A binder to this site on the heavy metal transport/detoxification protein from Thermotogae must cover nonpolar side chains that lie among many acidic ones. Burying the first is generally favorable, while burying the second without polar partners is costly.

Target: MKIWIDGMSCEHCRKRVERQLEMLEEVRKVSVDLDSGIAFLSGAGLTPDRIVEAIKNAGYEVKEIEED

Starting nanobody: QVQLQESGGGLVQAGGSLRLSCAASGRTLSFFNVGWFRQAPGKEREFVAAILAVRNPTKYVDSVKGRFTISRDNSKNTVYLEMNSLKPEDTAVYYCGARRYTKDVSEVETRYDYWGQGTQVTVSS

Predicted structure:
Amino acid sequence: MKIWIDGMSCEHCRKRVERQLEMLEEVRKVSVDLDSGIAFLSGAGLTPDRIVEAIKNAGYEVKEIEED
Amino acid sequence: QVQLQESGGGLVQAGGSLRLSCAASGRTLSFFNVGWFRQAPGKEREFVAAILAVRNPTKYVDSVKGRFTISRDNSKNTVYLEMNSLKPEDTAVYYCGARRYTKDVSEVETRYDYWGQGTQVTVSS
């Protein structure tokens, strides 16, 4: 799954997003690429509402979500 | 890939109601924005309604506002278009299209990546 994130410009930003996504029990793996602004994640029972909420709690906005 | 199948079309008298279904297989619609479009003979496919994946915001073309309702049921992997107070001008083949979630509604058919085969709606006077 790919998640395009607006406003993430620093290493602390990347770590905050990573931490918030990792707190979701349905998430297995997270990799956040700062240069592209894309979070890559895998898991089971993922929902768009919870992903968007986690990224908003980190202080950022979701532009797009591509499942797979 | 996601496969889409429209159903629920048919012949109805003016003032009547129909509910269209857009059922998905191969993948869940829960991460997709879904739009309904329609095409009358000799015309271009036009936007009718859309529903976004996150929190289900909706948008309608002005000519159907107050008469049509789009909704999503993720447990059935299906999006619906409830059509009330139907008019002969609503006669068309209705298509559902899907695209990956974006924050903004798209009324442009080329922005949708997956399409059903369509269902015919005919409204007689």
């Amino acid at each position: 799954m790919k998640i395009w994130i607006d406003g993430m410009s620093c290493e602390h930003c990347r770590k905050r997003v990573e931490r918030q996504l990792e707190m979701l029990e349905e998430v297995r793996k997270v990799s956040v690429d700062l240069d592209s602004g894309i979070a890559f994640l895998s898991g089971a029972g993922l929902t768009p509402d919870r992903i968007v909420e986690a990224i908003k709690n980190a202080g950022y906005e979701v532009k797009e979500i591509e499942e797979d | 890939q996601v496969q889409l199948q429209e159903s629920g079309g048919g012949l109805v008298q003016a003032g009547g109601s129909l509910r269209l279904s857009c059922a998905a297989s191969g993948r869940t619609l829960s991460f997709f924005n879904v739009g309904w479009f329609r095409q009358a003979p000799g015309k271009e496919r036009e936007f009718v309604a859309a529903i976004l994946a996150v929190r289900n915001p909706t948008k309608y073309v002005d000519s159907v506002k107050g008469r049509f309702t789009i909704s999503r049921d993720n447990s059935k992997n299906t999006v619906y278009l409830e059509m009330n107070s139907l008019k002969p001008e609503d006669t068309a083949v209705y298509y559902c299209g899907a695209r990956r979630y974006t924050k903004d509604v798209s009324e442009v058919e080329t922005r949708y990546d997956y399409w059903g085969q369509g269902t015919q709606v005919t409204v007689s006077s």

The structures and the direction of every binding change are computed predictions, unconfirmed by measurement. Numbering is sequential along each chain. All mutations are in the nanobody, and each design is built on and compared with the best so far, the incumbent.

## Design 1

V54M/Y101H is predicted to weaken binding greatly. In the incumbent, V54 in CDR2 touches target P48 and V52, while Y101 in CDR3 lies against target V62 and I65 and pairs its backbone with that of I65. The variant cannot be placed reliably, and the two effects cannot be separated.

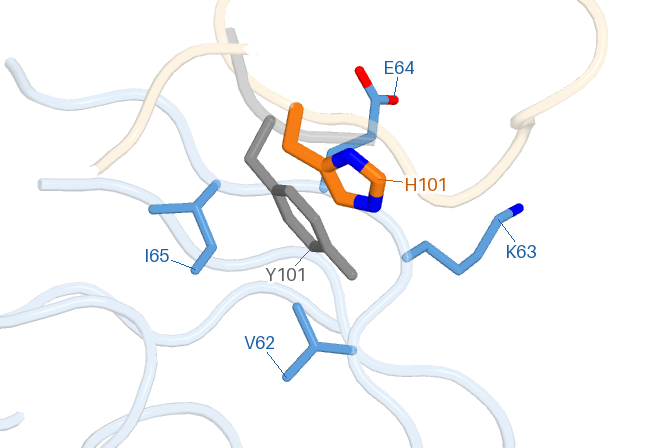
Y101H overlaid on the incumbent's pose near target V62 to I65, with the old side chain gray, the new orange and target residues blue. Only one of the repeated predictions is pictured each time, with dashes for its possible hydrogen bonds; only those that persist from model to model count as bonds in the text.

## Design 2

F31W/Y101L ranks far lower. F31 in CDR1 occupies a largely nonpolar patch formed by target M1, L46, T47, P48, I51, I65 and E67. Enlarging this ring while removing the one at 101 leaves no dependable complex to interpret.

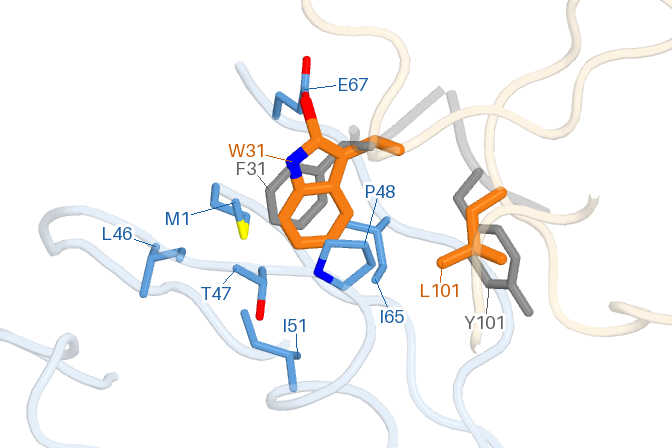
F31W/Y101L, with target M1, P48, I51 and I65.

## Design 3

The calculation strongly disfavors F31A/K103L. Alanine would leave the nonpolar patch mostly uncovered, whereas leucine could in principle keep the backbone hydrogen bond between K103 in CDR3 and target K63. That suggests the missing ring matters, but no trustworthy pose confirms it.

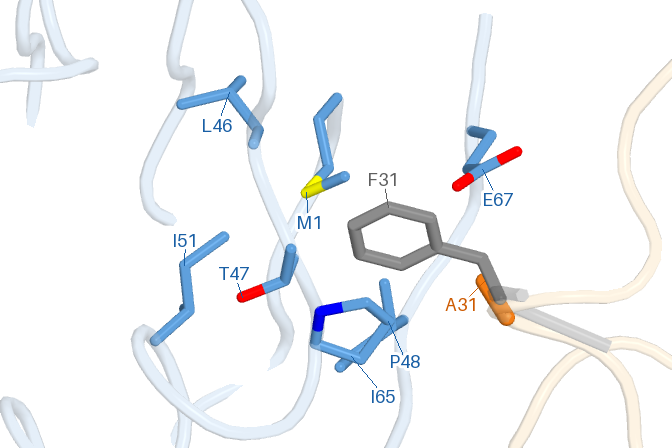
F31A amid target M1, L46, P48 and I65.

## Design 4

With R100Y, the modelled interaction gets much stronger. The CDR3 arginine forms salt bridges with target E64 and E66; tyrosine instead lies along target I65, E66 and E67 and hydrogen-bonds to E67. A broad ring with a polar tip apparently suits this strand better than a positive charge, even though binder R27 and F31 lose contacts with target E67. This design becomes the incumbent.

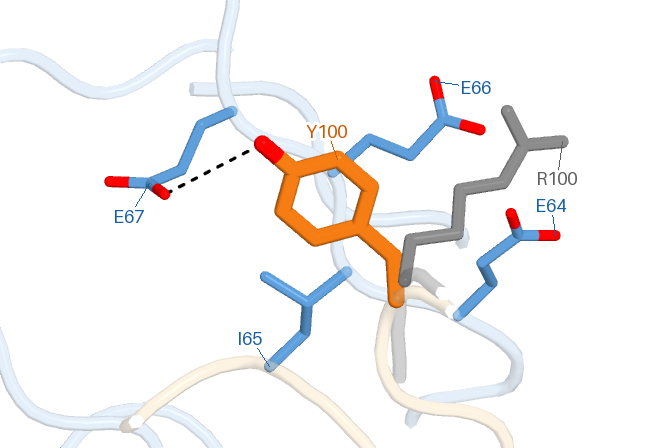
R100Y beside target E64 to E67.

## Design 5

F31W alone ranks lower. Tryptophan touches the same target residues as phenylalanine, while binder R27 gains a salt bridge to target E67 and binder V54 reaches target D49. These contacts do not explain the decline.

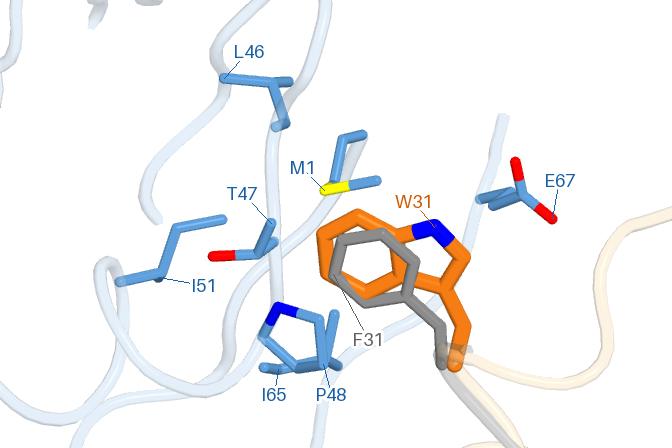
F31W among target M1, P48, I51 and I65.

## Design 6

A53T/Y100N is strongly disfavored. In CDR2, threonine rests against target P48, which alanine only grazes. N100 hydrogen-bonds to target E64 and still touches E66, but gives up the tyrosine's contacts with I65 and E67. Losing the ring plausibly outweighs the contacts gained, although neither mutation is tested alone.

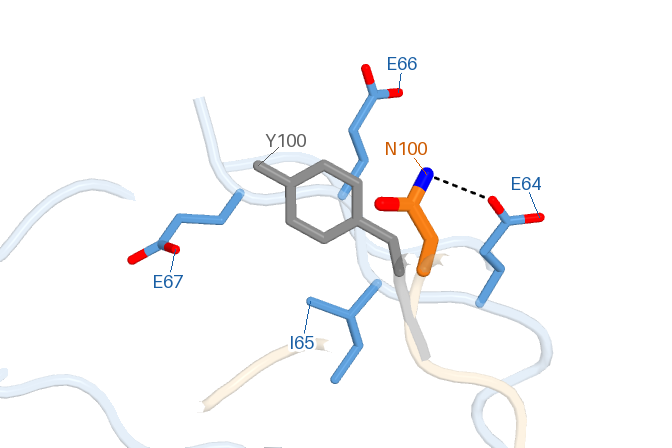
Y100N along target E64 to E67.

## Design 7

S30I/R55H is predicted to strengthen binding. S30 in CDR1 scarcely reaches target P48, whereas isoleucine sits against both T47 and P48. In CDR2, H55 keeps the backbone hydrogen bond to target D49 and adds packing there. Binder R27 gains a salt bridge to target E67, and binder F31 regains contact with it. The added packing at either mutated position may be responsible, and both mutations join R100Y in the incumbent.

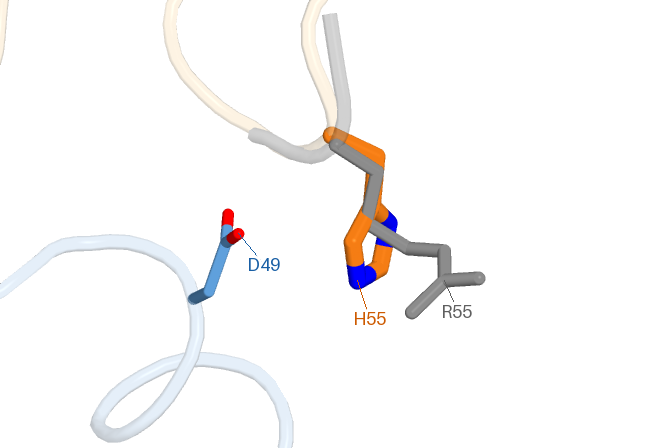
R55H next to target D49.

## Design 8

R99D/Y100F ranks far lower. Aspartate puts a negative charge where R99 in CDR3 forms a salt bridge with target E64, and phenylalanine lacks the hydroxyl available for bonding to target E67. Either could hurt, but the variant's placement is too uncertain to tell.

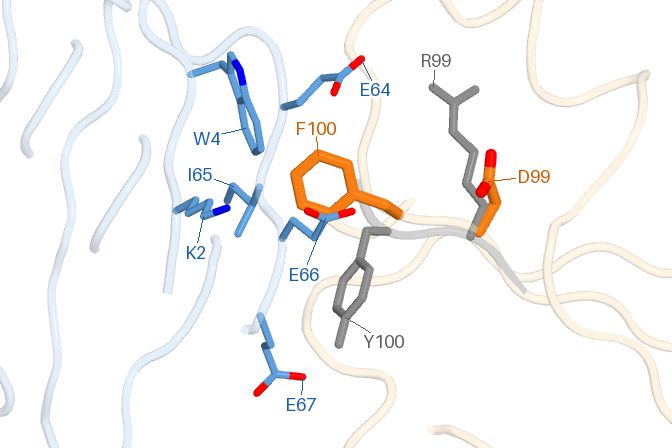
R99D/Y100F superimposed on the incumbent's pose, with target K2, W4 and E64 to E67.

## Design 9

F31W, now in the presence of I30 and H55, leaves predicted binding essentially unchanged. Tryptophan retains all of phenylalanine's target partners and adds none. The larger ring seems tolerable in this background but brings no benefit, so F31 stays.

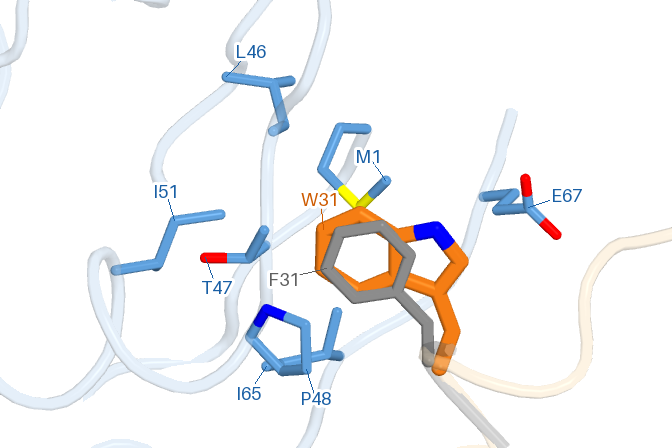
F31W facing target M1, L46, I65 and E67.

## Design 10

The modelled interaction gets much weaker with F31T/Y101G. Both original rings contact target I65, and their replacements offer far less nonpolar surface. Glycine may also loosen the backbone that pairs with the target strand, though no credible pose emerges to show this.

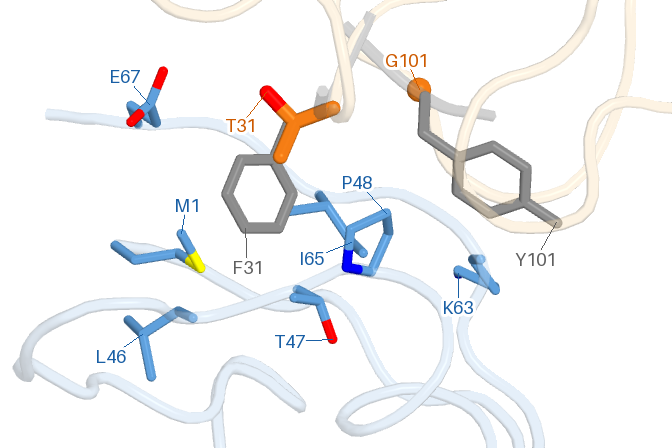
F31T/Y101G laid onto the incumbent's pose near target M1, P48, K63 and I65.

## Design 11

F31A/K103V is heavily disfavored by the calculation. In this incumbent, K103 forms salt bridges with target D6 and E61 besides its backbone bond to K63. Valine cannot pair with those acids, and alanine removes the ring at 31. Both losses may contribute, and the binding geometry is unresolved.

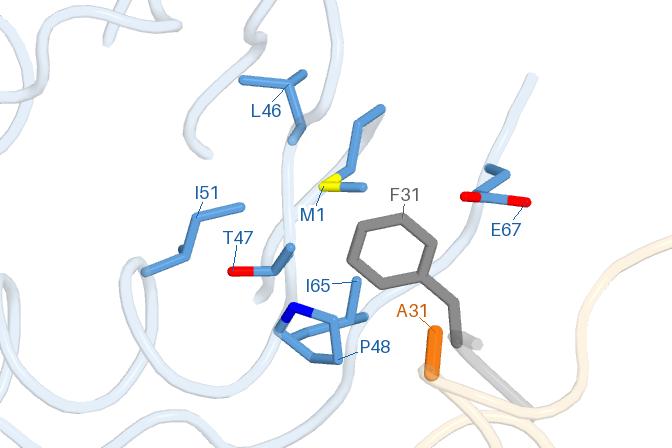
F31A with target M1, P48, I51 and I65.

## Design 12

R27Y is predicted to weaken binding sharply. The CDR1 arginine makes a salt bridge with target E67 and a hydrogen bond to the backbone of target D68; tyrosine merely rests against E67. This single mutation suggests that the target's acidic tail prefers a flexible, positively charged donor.

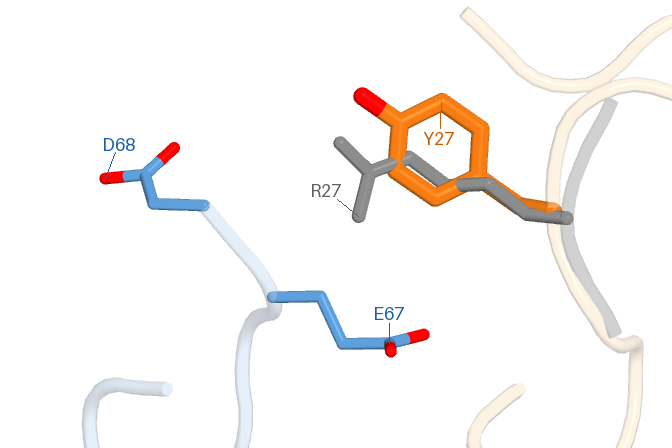
R27Y beside target E67 and D68.

## Design 13

Y101F/T102L ranks far below the incumbent. Y101 loses its hydroxyl, and its CDR3 neighbor T102, which touches target E64, becomes larger and nonpolar. Leucine may sit poorly beside that acid, while the contacts give the Y101 hydroxyl no specific role. Without a reliable pose, the cause remains open.

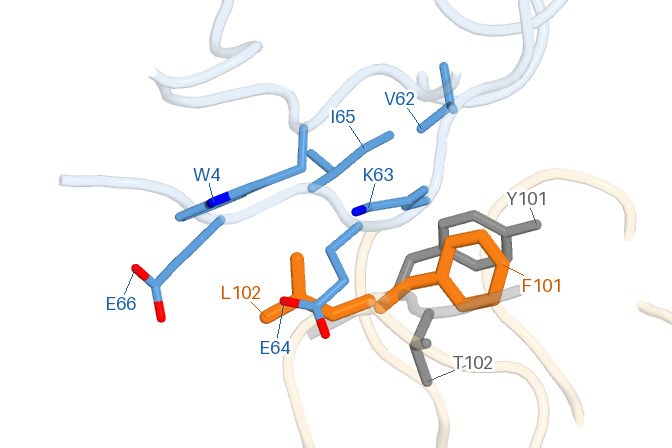
Y101F/T102L overlaid on the incumbent's pose, with target W4 and V62 to E66.

## Design 14

F31W/V54I makes the modelled interaction much weaker. I54 reaches target P48 as well as V52, but W31 lacks the contact with target E67. Binder H55 also loses its hold on target D49, and binder R27 its hydrogen bond to target D68. Since F31W alone is neutral in this background, V54I or the combination is implicated, perhaps through crowding around target P48.

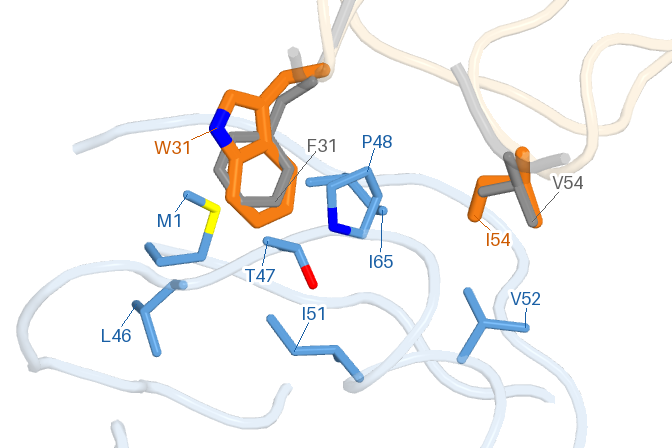
F31W/V54I around target M1, P48, V52 and I65.

## Design 15

The calculation disfavors F31Y. Tyrosine gains a hydrogen bond to the backbone of target L46 but loses phenylalanine's packing against target L46 and I51. The polar bond apparently does not repay the lost nonpolar contact.

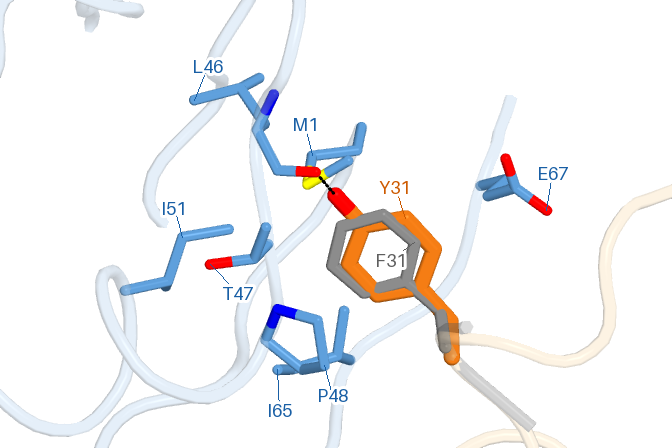
F31Y near target L46, P48, I51 and I65.

## Design 16

F31L/Y100A ranks far lower. Leucine offers the nonpolar patch a smaller, nonplanar surface, and alanine is too short to reproduce the tyrosine's side-chain contacts with target E66 and E67. The complex cannot be modelled with confidence, so each mutation's share is unknown.

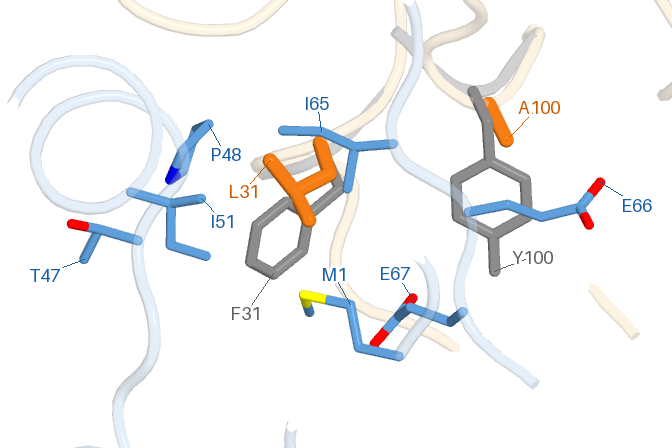
F31L/Y100A superimposed on the incumbent's pose, with target M1, P48, I51 and I65 to E67.

## What the predictions favor

The best overall is design 7, which carries S30I/R55H/R100Y and ranks far above the start, with a confidently predicted interface.

Final nanobody: QVQLQESGGGLVQAGGSLRLSCAASGRTLIFFNVGWFRQAPGKEREFVAAILAVHNPTKYVDSVKGRFTISRDNSKNTVYLEMNSLKPEDTAVYYCGARYYTKDVSEVETRYDYWGQGTQVTVSS

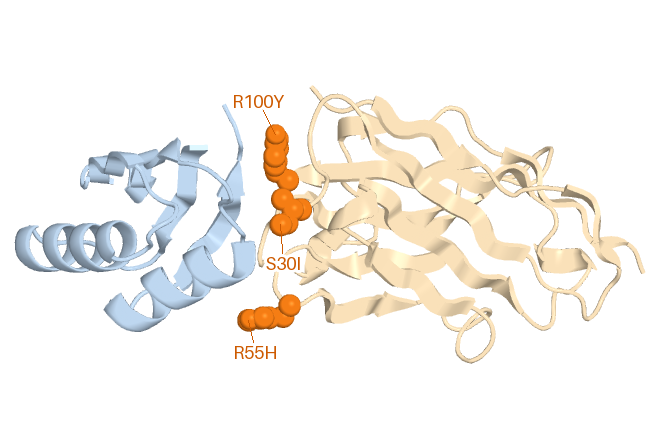
The final complex, with the target pale blue, the binder pale orange and the side chains of S30I/R55H/R100Y as orange spheres.

The predictions favor an aromatic core. Binder F31 covers the nonpolar patch around target L46, P48, I51 and I65, and binder Y101 lies against target V62 and I65. Tyrosine at binder position 100, the only gain traced to one mutation, combines packing along the target strand with a hydrogen bond to E67. Binder I30 and H55, favored as a pair, extend contact over target T47 to D49, with binder V54 resting on target V52.

Around this core, the modelled interface pairs positive side chains with acids: binder R27 with target E67, binder R99 with target E64, and binder K103 with target D6 and E61. Only R27 is tested alone. The backbones of binder residues 101 and 103 bond to the target strand, with the small, polar T102 between them.

The calculations argue against tyrosine at 27 or 31, and tryptophan at 31 is neutral at best. Every design that removes an aromatic ring from 31, 100 or 101, enlarges V54, or replaces R99, T102 or K103 ranks far lower, although that evidence comes entirely from paired mutations.